# Antibody Fv variants against a bacterial HicB-like antitoxin

The starting design was an antibody Fv modelled against a bacterial protein containing a HicB-like antitoxin domain. Its CDR-H2 and CDR-L3 sat mainly on the target's strands and adjoining loops, while CDR-L2 rested on a helical surface. All structures and binding effects described here were computed, not measured.

Target: MQRFAYPVTFAADEVDGGFVVTCRDLPEAITQGDTLEDALEAAEGALEAAIEMRIEDGLEIPLPSKARKGEHLASLPVGSAMKAAVYLAMKEQGLSKSDLARRMDLDEKEARRILDPKHSTKVPTLERALHVLGKRVEVLVV

Starting design: VH: QVQLQESGPGLVKPSQTLSLTCSFSGFSLSSSKYAVGWIRQPSGKGLEWLAHISYSRGSRYNPSLKSRLTISKDTSKNQVSLKITSVTAADTAVYFCARAQHKNNAFDSWGQGTLVTVSS VL: DIQMTQSTSSLSASVGDRVTITCRASQSISYLLNWYQQKPGKAVKLLIYWASRLQSGVPSRFSGSGSGTDYTLTISSLQQEDFATYFCQQGIGFRPTFGQGTKLEIK

The two are predicted to dock like this:
């Protein structure tokens, strides 16, 4: 269910104050904040950046580990989560960007933009991309 | 156009306090994305990070120099300042300010640097 | 703290050569490795972030690679304007540290 929510650890920075955030599933997702609230917001951005880089490299995006005692769940922003879901669905099915373009009735440039982590793709476009890949999106507000 | 420019005294006497100001444009520290930091380079030597400051993530200091450093910001003026107390000849260097991105901790835009000489 | 070592302080090459500059971290830095170019009288320029990502406006002859503790910057075909000093910097520590620099001299 929480494919893009990762356990993170907050540790107080005894030297300069505030909190350091680390993620054992995505070691490159490391950051800090002045308060726990700031650090959690920063962690969401760090997760986004880490996953964007892995998508660009064609790398695996690991499943989240089960949270341990004292860990907090940090979520990938919803737009980035949906883009990562498109990426994973395509890798799972061995589908090319041309295949995605064909299924969505888009030219290849438009399909490549959907997968470009640096391009801000609209939510309806991401939902349609997931639909043509045989995926269904459900939103849970907790 | 991101731009950063350092200003400082040029010449400072030993034991005095060195004050530097970074004025920048094209971004804001009120954004959670960025920090502004100071890096120095003594003549013929490498780069030494001194400190950086952001709106939401506070200040971080080079531990070997922390007792002498103070970094501060004026977000409304787009300025970041650094003070170094009790300077010696070892503090003679070119001082750079630079913008860092929090997502990769890279300094993606640098000022031209300003030379500060500590001499009696 | 994380020490960054550039074992080669100076390197000579000719225009058109493939050049590799190395950087070693004292511990794993998980791809949070950045490369900078410094020319005399010019602002320092970010070339590569996240070990392999090319900064906007940087020519494609520059590339980065590596993992764990060992990282490299490669210039695939050296140009005259590439004469400079190159620094690596780790971004995983909350207090950045730089390598000592590698000065690239053109023969």
């Amino acid at each position: 269910m929480q494919r893009f929510a990762y356990p993170v650890t907050f540790a107080a920075d005894e030297v300069d104050g505030g909190f350091v955030v680390t993620c054992r599933d995505l070691p490159e997702a490391i950051t800090q904040g002045d308060t726990l609230e700031d650090a959690l917001e920063a962690a969401e951005g760090a997760l986004e950046a880490a996953i964007e880089m892995r998508i660009e490299d064609g790398l695996e995006i690991p499943l989240p580990s089960k949270a341990r005692k004292g860990e907090h769940l940090a979520s990938l922003p919803v737009g980035s989560a949906m883009k990562a879901a498109v990426y994973l669905a395509m890798k799972e099915q061995g589908l090319s960007k041309s295949d995605l373009a064909r299924r969505m009735d888009l030219d290849e440039k438009e399909a490549r933009r959907i997968l470009d982590p640096k391009h801000s793709t609209k939510v309806p476009t991401l939902e349609r991309a997931l639909h043509v890949l045989g995926k269904r999106v459900e939103v849970l507000v907790v | 156009q991101v731009q950063l420019q350092e200003s400082g005294p040029g010449l400072v006497k030993p034991s005095q306090t060195l004050s530097l100001t970074c004025s920048f444009s094209g971004f804001s520290l009120s954004s959670s994305k960025y920090a502004v930091g100071w890096i120095r380079q003594p003549s013929g030597k490498g780069l030494e990070w001194l400190a950086h400051i952001s709106y939401s993530r506070g200040s971080r200091y080079n531990p070997s120099l922390k007792s002498r450093l103070t970094i501060s910001k004026d977000t409304s003026k787009n300025q970041v300042s650094l003070k170094i107390t009790s300077v010696t000849a070892a503090d003679t260097a070119v001082y750079f300010c630079a913008r860092a991105q929090h997502k990769n901790n890279a300094f993606d835009s640098w000022g031209q640097g300003t030379l500060v000489t500590v001499s009696s | 703290d994380i020490q960054m070592t550039q074992s080669t302080s100076s390197l000579s090459a000719s225009v058109g050569d493939r050049v590799t500059i190395t950087c070693r971290a004292s511990q794993s830095i998980s791809y949070l490795l950045n490369w900078y170019q410094q020319k005399p009288g010019k602002a320092v320029k970010l070339l590569i972030y996240w070990a392999s990502r090319l900064q906007s406006g940087v020519p494609s002859r520059f590339s980065g690679s590596g993992s764990g503790t060992d990282y490299t910057l490669t210039i695939s075909s050296l140009q005259q304007e590439d004469f400079a000093t190159y620094f690596c910097q780790q971004g995983i520590g909350f207090r950045p540290t730089f390598g000592q620099g590698t000065k690239l001299e053109i023969k």

Binder residues carry H: for the heavy chain or L: for the light chain, and target residues have no prefix. Numbering is sequential along each chain and follows no antibody scheme.

Much of the site was acidic. H:R60, H:K66 and L:R95 formed salt bridges at the D13/D16 patch, and L:R53 paired with E56 and D57. H:R57 lay along T31, Q32 and G33, with its neighbours hydrogen bonding to D34 through their backbones. L:W50 packed against E28, A49, A50 and M53, and L:F94 covered V20 and the stretch from I30 to Q32.

Each mutant was built from and compared with the parent, meaning the best design at that point. Mutations came in pairs, so the role of any single one is an inference.

## 1. L:R53->L and L:R95->K

In silico, affinity with L:R53->L and L:R95->K declined relative to the parent. L:R53 had touched M53 and formed salt bridges with E56 and D57, while L:R95 had touched V15 and paired with D13 and D16. The mutant could not be placed reliably. Leucine cannot form a salt bridge, and lysine keeps the charge but lacks arginine's broad hydrogen-bonding group, so either change may have cost acidic contacts.

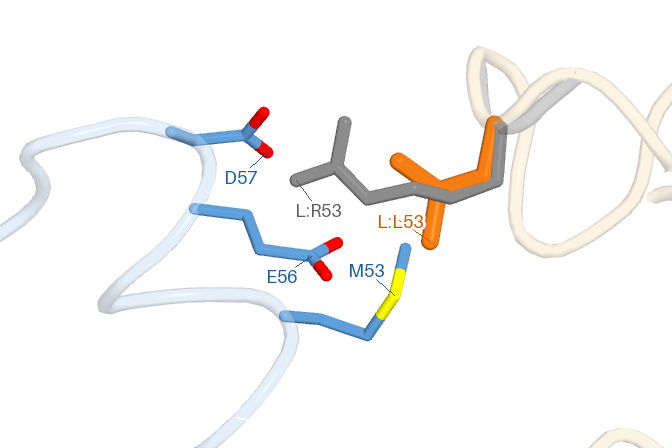
L:R53->L beside target M53, E56 and D57, with the old side chain gray, the new one orange and target residues blue. Each close-up shows one of several predicted models, with close polar atoms joined by dashes; the description keeps to bonds found in a majority of the models.

## 2. L:R53->G and L:F94->R

Given L:R53->G and L:F94->R, the binder was predicted to bind worse than the parent. Glycine removed the side chain that had reached M53, E56 and D57. In CDR-L3, arginine put a charge where a ring had covered V20, I30, T31 and Q32. The new arrangement was uncertain, but lost salt bridges and a poorer match to nonpolar V20 and I30 were both plausible costs.

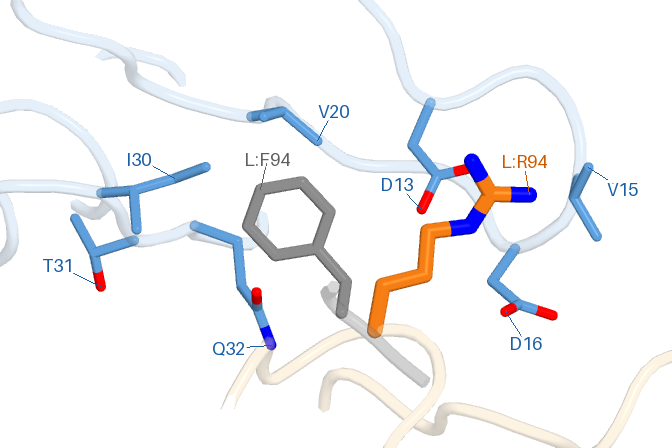
L:F94->R with target D13, V15, D16, V20, I30, T31 and Q32.

## 3. H:G58->E and H:R60->K

Judged against the parent, H:G58->E with H:R60->K diminished predicted binding. In CDR-H2, the H:G58 backbone had hydrogen bonded to D34. H:R60 had paired with D13, leaned on D16 and hydrogen bonded to the G17 backbone. No dependable model of the complex emerged. Glutamate may have been repelled by D34, and lysine may not have reproduced the arginine's network.

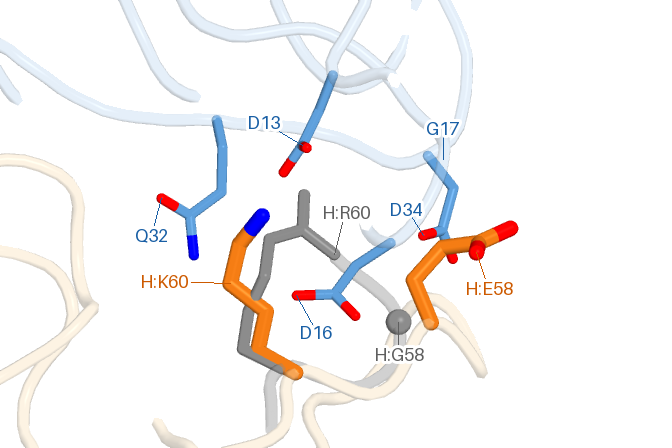
H:G58->E and H:R60->K with target D13, D16, G17, Q32 and D34.

## 4. H:A35->G and L:S30->Y

The mutant carrying H:A35->G and L:S30->Y was computed to bind about as tightly as the parent, which was retained. H:A35 in CDR-H1 had made no consistent target contact, and L:S30 in CDR-L1 had only grazed P27 and E28. Tyrosine offered that loop more surface, but the mutant's placement was unresolved. Both mutations may have mattered little, or their effects may have cancelled.

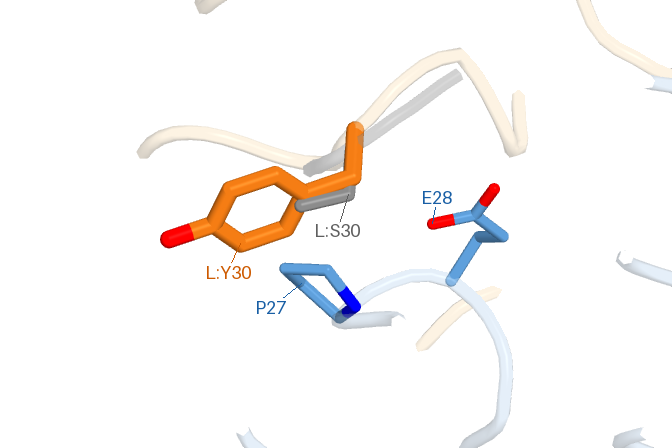
L:S30->Y next to target P27 and E28.

## 5. L:S30->H and L:I92->L

With L:S30->H and L:I92->L, affinity in silico improved greatly over the parent, and both mutations were carried forward. L:H30 packed against P27 and E28, which serine had hardly reached. In CDR-L3, L:L92 kept the contact with I30 and also reached E28.

Fuller packing around this target loop probably explained the gain. It came despite losses elsewhere: H:R60 gave up its hydrogen bond to G17, L:W50 its contact with A49, and L:F94 its contact with I30.

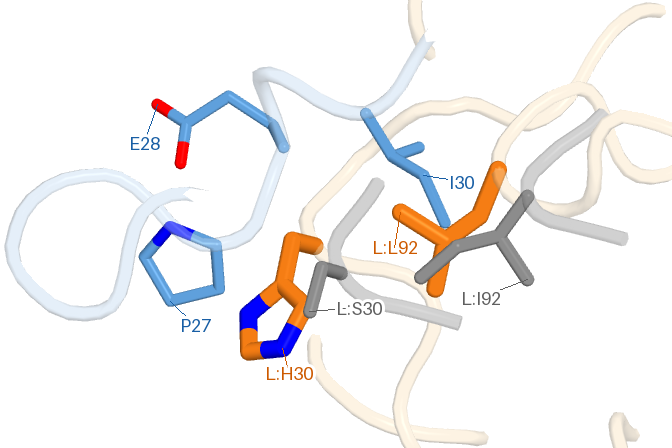
L:S30->H and L:I92->L with target P27, E28 and I30.

## 6. H:Y55->R and L:H30->M

Once given H:Y55->R and L:H30->M, the binder was expected to bind far worse than the parent. H:Y55 in CDR-H2 had only brushed D34, whereas L:H30 had rested on P27 and E28. Flexible methionine may have replaced the ring poorly, or the tyrosine may have helped shape CDR-H2. With no trustworthy structure for the mutant, the contacts did not explain the size of the drop.

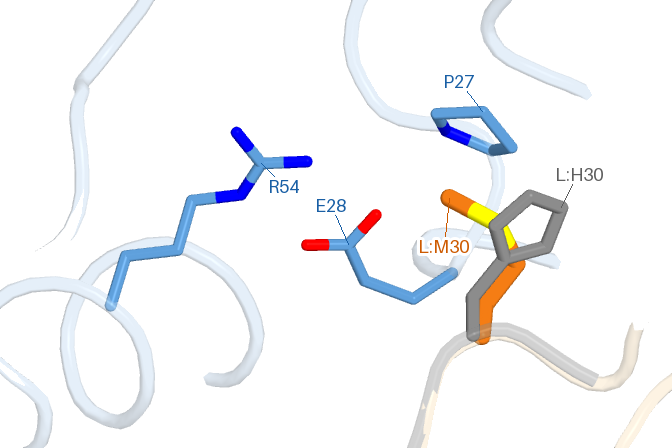
L:H30->M with target P27, E28 and R54.

## 7. H:R57->L and L:L92->K

Compared with the parent, H:R57->L with L:L92->K sharply reduced modelled binding. H:R57 had stretched across Q32 and A42, and L:L92 had sat against E28 and I30. The new contacts could not be established. Leucine lacks arginine's reach and polar tip, while lysine's charge may have suited I30 poorly even with E28 nearby.

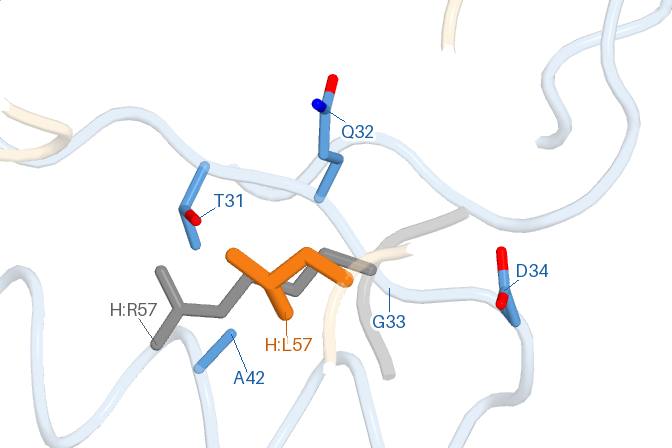
H:R57->L with target T31, Q32, G33, D34 and A42.

## 8. H:R57->I and L:Y49->L

The mutant with H:R57->I and L:Y49->L was predicted to bind far less tightly than the parent. There, H:R57 had contacted Q32 and A42, and the framework residue L:Y49 had lain against M53. The mutant's position on the target was unclear. Both replacements were shorter and branched, and may have left gaps in separate parts of the interface.

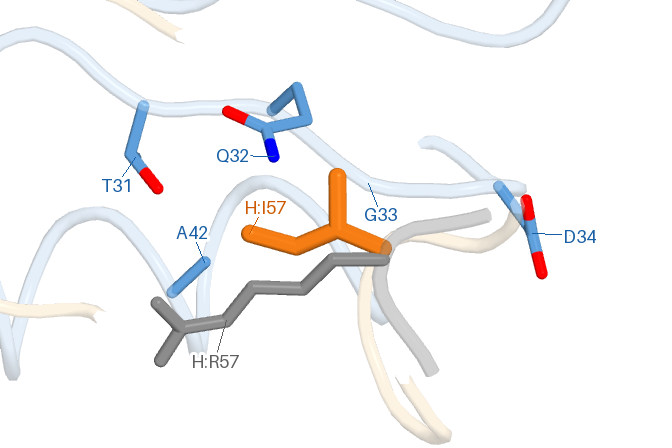
H:R57->I beside target T31 to D34 and A42.

## 9. L:H30->M and L:R95->D

In silico, affinity with L:H30->M and L:R95->D fell far below the parent's. The histidine ring on P27 and E28 was gone, as was the arginine paired with D13 and D16. No reliable binding geometry was found, but aspartate would be expected to repel that acidic patch. Methionine may also have contributed, since it appeared in mutant 6 as well.

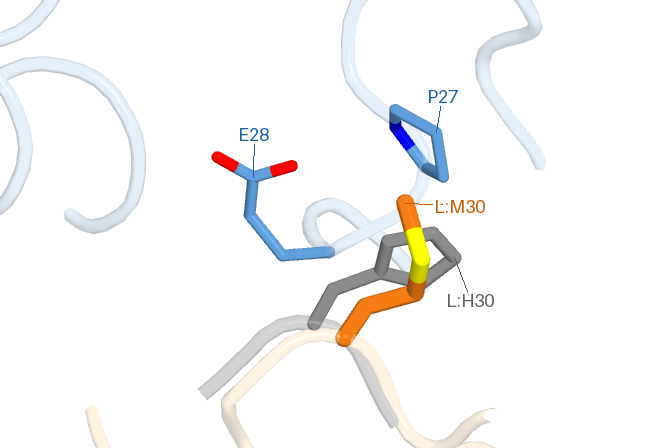
L:H30->M next to target P27 and E28.

## 10. H:R60->L and L:Y31->T

Given H:R60->L and L:Y31->T, the binder was predicted to bind much worse than the parent. H:R60 had formed a salt bridge with D13 and touched D16 and Q32, while L:Y31 in CDR-L1 had no lasting target contact. Losing the arginine seemed the likelier cause, although the complex was too uncertain to confirm this.

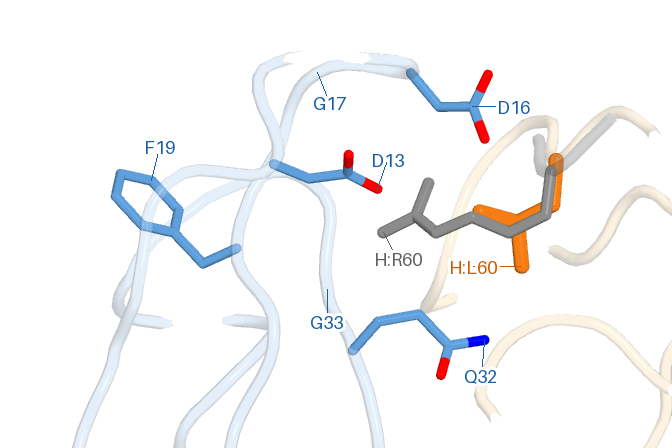
H:R60->L with target D13, D16, G17, F19, Q32 and G33.

## 11. L:H30->Y and L:L92->Y

Judged against the parent, L:H30->Y with L:L92->Y improved predicted binding, and this mutant became the parent. L:Y30 covered P27 and E28 as histidine had. L:Y92 stayed on I30 but lacked leucine's contact with E28. Elsewhere, H:K103 in CDR-H3 gained a salt bridge with E52.

The local contacts did not clearly explain the improvement. A broader ring against I30, or a small shift that allowed the new salt bridge, may have helped.

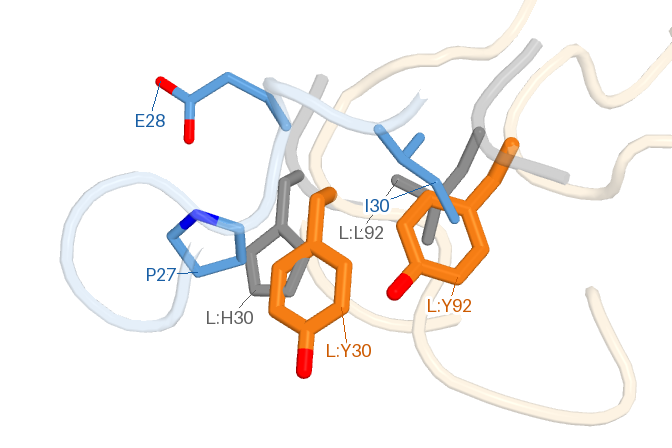
L:H30->Y and L:L92->Y with target P27, E28 and I30.

## 12. H:R57->Q and L:Y30->Q

The mutant bearing H:R57->Q and L:Y30->Q was computed to bind far less tightly than the parent. H:R57 had hydrogen bonded to T31 and lain across Q32 and A42, and L:Y30 had covered P27 and E28. Neither glutamine could be positioned with confidence. Glutamine can hydrogen bond, but it offers neither arginine's length and charge nor a ring to set against proline, and either loss may have mattered.

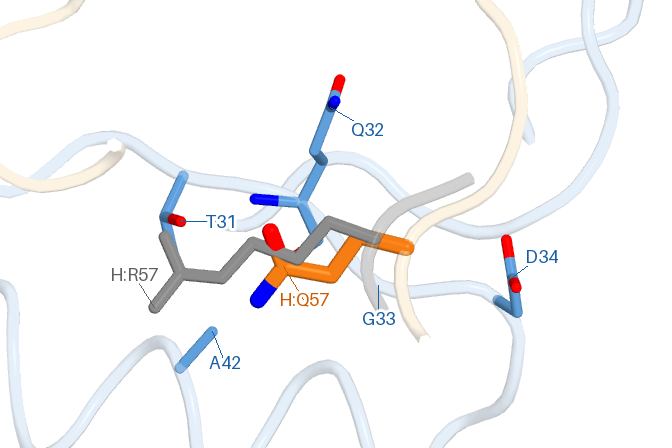
H:R57->Q with target T31, Q32, G33, D34 and A42.

## 13. L:Y30->H and L:Y31->R

In silico, affinity with L:Y30->H and L:Y31->R improved over the parent, and both mutations were kept. Histidine preserved the packing against P27 and E28. L:R31 formed a salt bridge with D57 on the helical surface, where tyrosine had made no steady contact. That added charge pair was a plausible source of the gain, though its effect was not separated from the return to histidine.

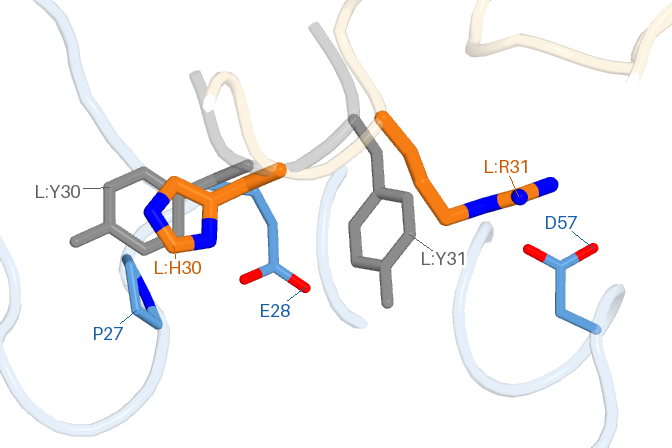
L:Y30->H and L:Y31->R with target P27, E28 and D57.

## 14. H:R57->Q and L:L32->F

With H:R57->Q and L:L32->F, the binder was expected to bind far worse than the parent. H:R57 had hydrogen bonded to T31 and contacted Q32, G33 and A42, while L:L32 in CDR-L1 had touched E28. The mutant had no well-defined placement. The same glutamine appeared in mutant 12, which suggested a cost to losing the arginine, but phenylalanine may also have crowded E28.

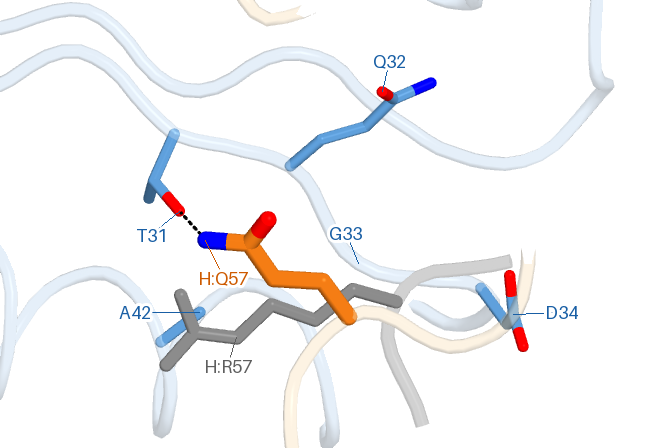
H:R57->Q beside target T31 to D34 and A42.

## The best design

Mutant 13 was the best overall, with predicted binding far better than the starting design's. It differed from the start by L:S30->H, L:Y31->R and L:I92->Y, and its interface was modelled with moderate confidence.

Final design: VH: QVQLQESGPGLVKPSQTLSLTCSFSGFSLSSSKYAVGWIRQPSGKGLEWLAHISYSRGSRYNPSLKSRLTISKDTSKNQVSLKITSVTAADTAVYFCARAQHKNNAFDSWGQGTLVTVSS VL: DIQMTQSTSSLSASVGDRVTITCRASQSIHRLLNWYQQKPGKAVKLLIYWASRLQSGVPSRFSGSGSGTDYTLTISSLQQEDFATYFCQQGYGFRPTFGQGTKLEIK

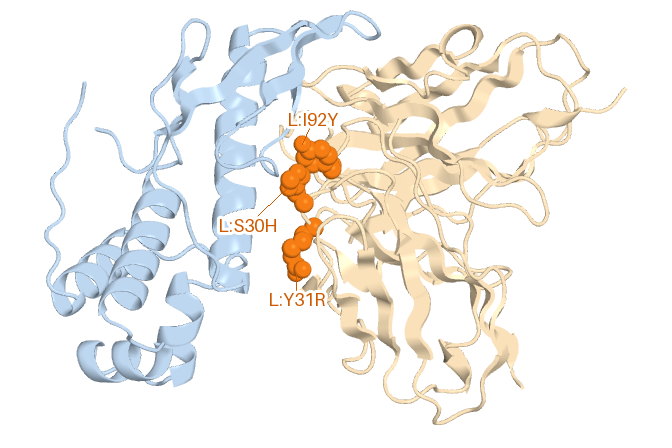
The whole final complex, with the target pale blue, the binder pale orange and side chains that differ from the start as orange spheres.

## What the target wants from a binder

The predictions favored positive side chains facing the acidic patches: H:R60, H:K66 and L:R95 at D13/D16, L:R53 at E56, and L:R31 at D57. They also favored the long, polar H:R57 along T31 to G33, flanked by backbone hydrogen bonds from H:S56 and H:G58 to D34. Every mutant replacing H:R57 was predicted to bind far worse, although each carried another mutation too.

Between the charged patches, the predictions favored rings and nonpolar packing. Histidine or tyrosine at L:30 fitted P27 and E28, though tyrosine brought no net gain alongside H:A35->G. Leucine or tyrosine at L:92 covered I30 in the improved designs. L:W50 on the helix, L:F94 on V20 and L:L32 on E28 completed the surface.

The predictions disfavored pairs of mutations that removed an interface arginine, even for lysine. They also disfavored pairs that put an acid near D13, D16 or D34, a charge at L:92 or L:94, or flexible methionine or glutamine at L:30.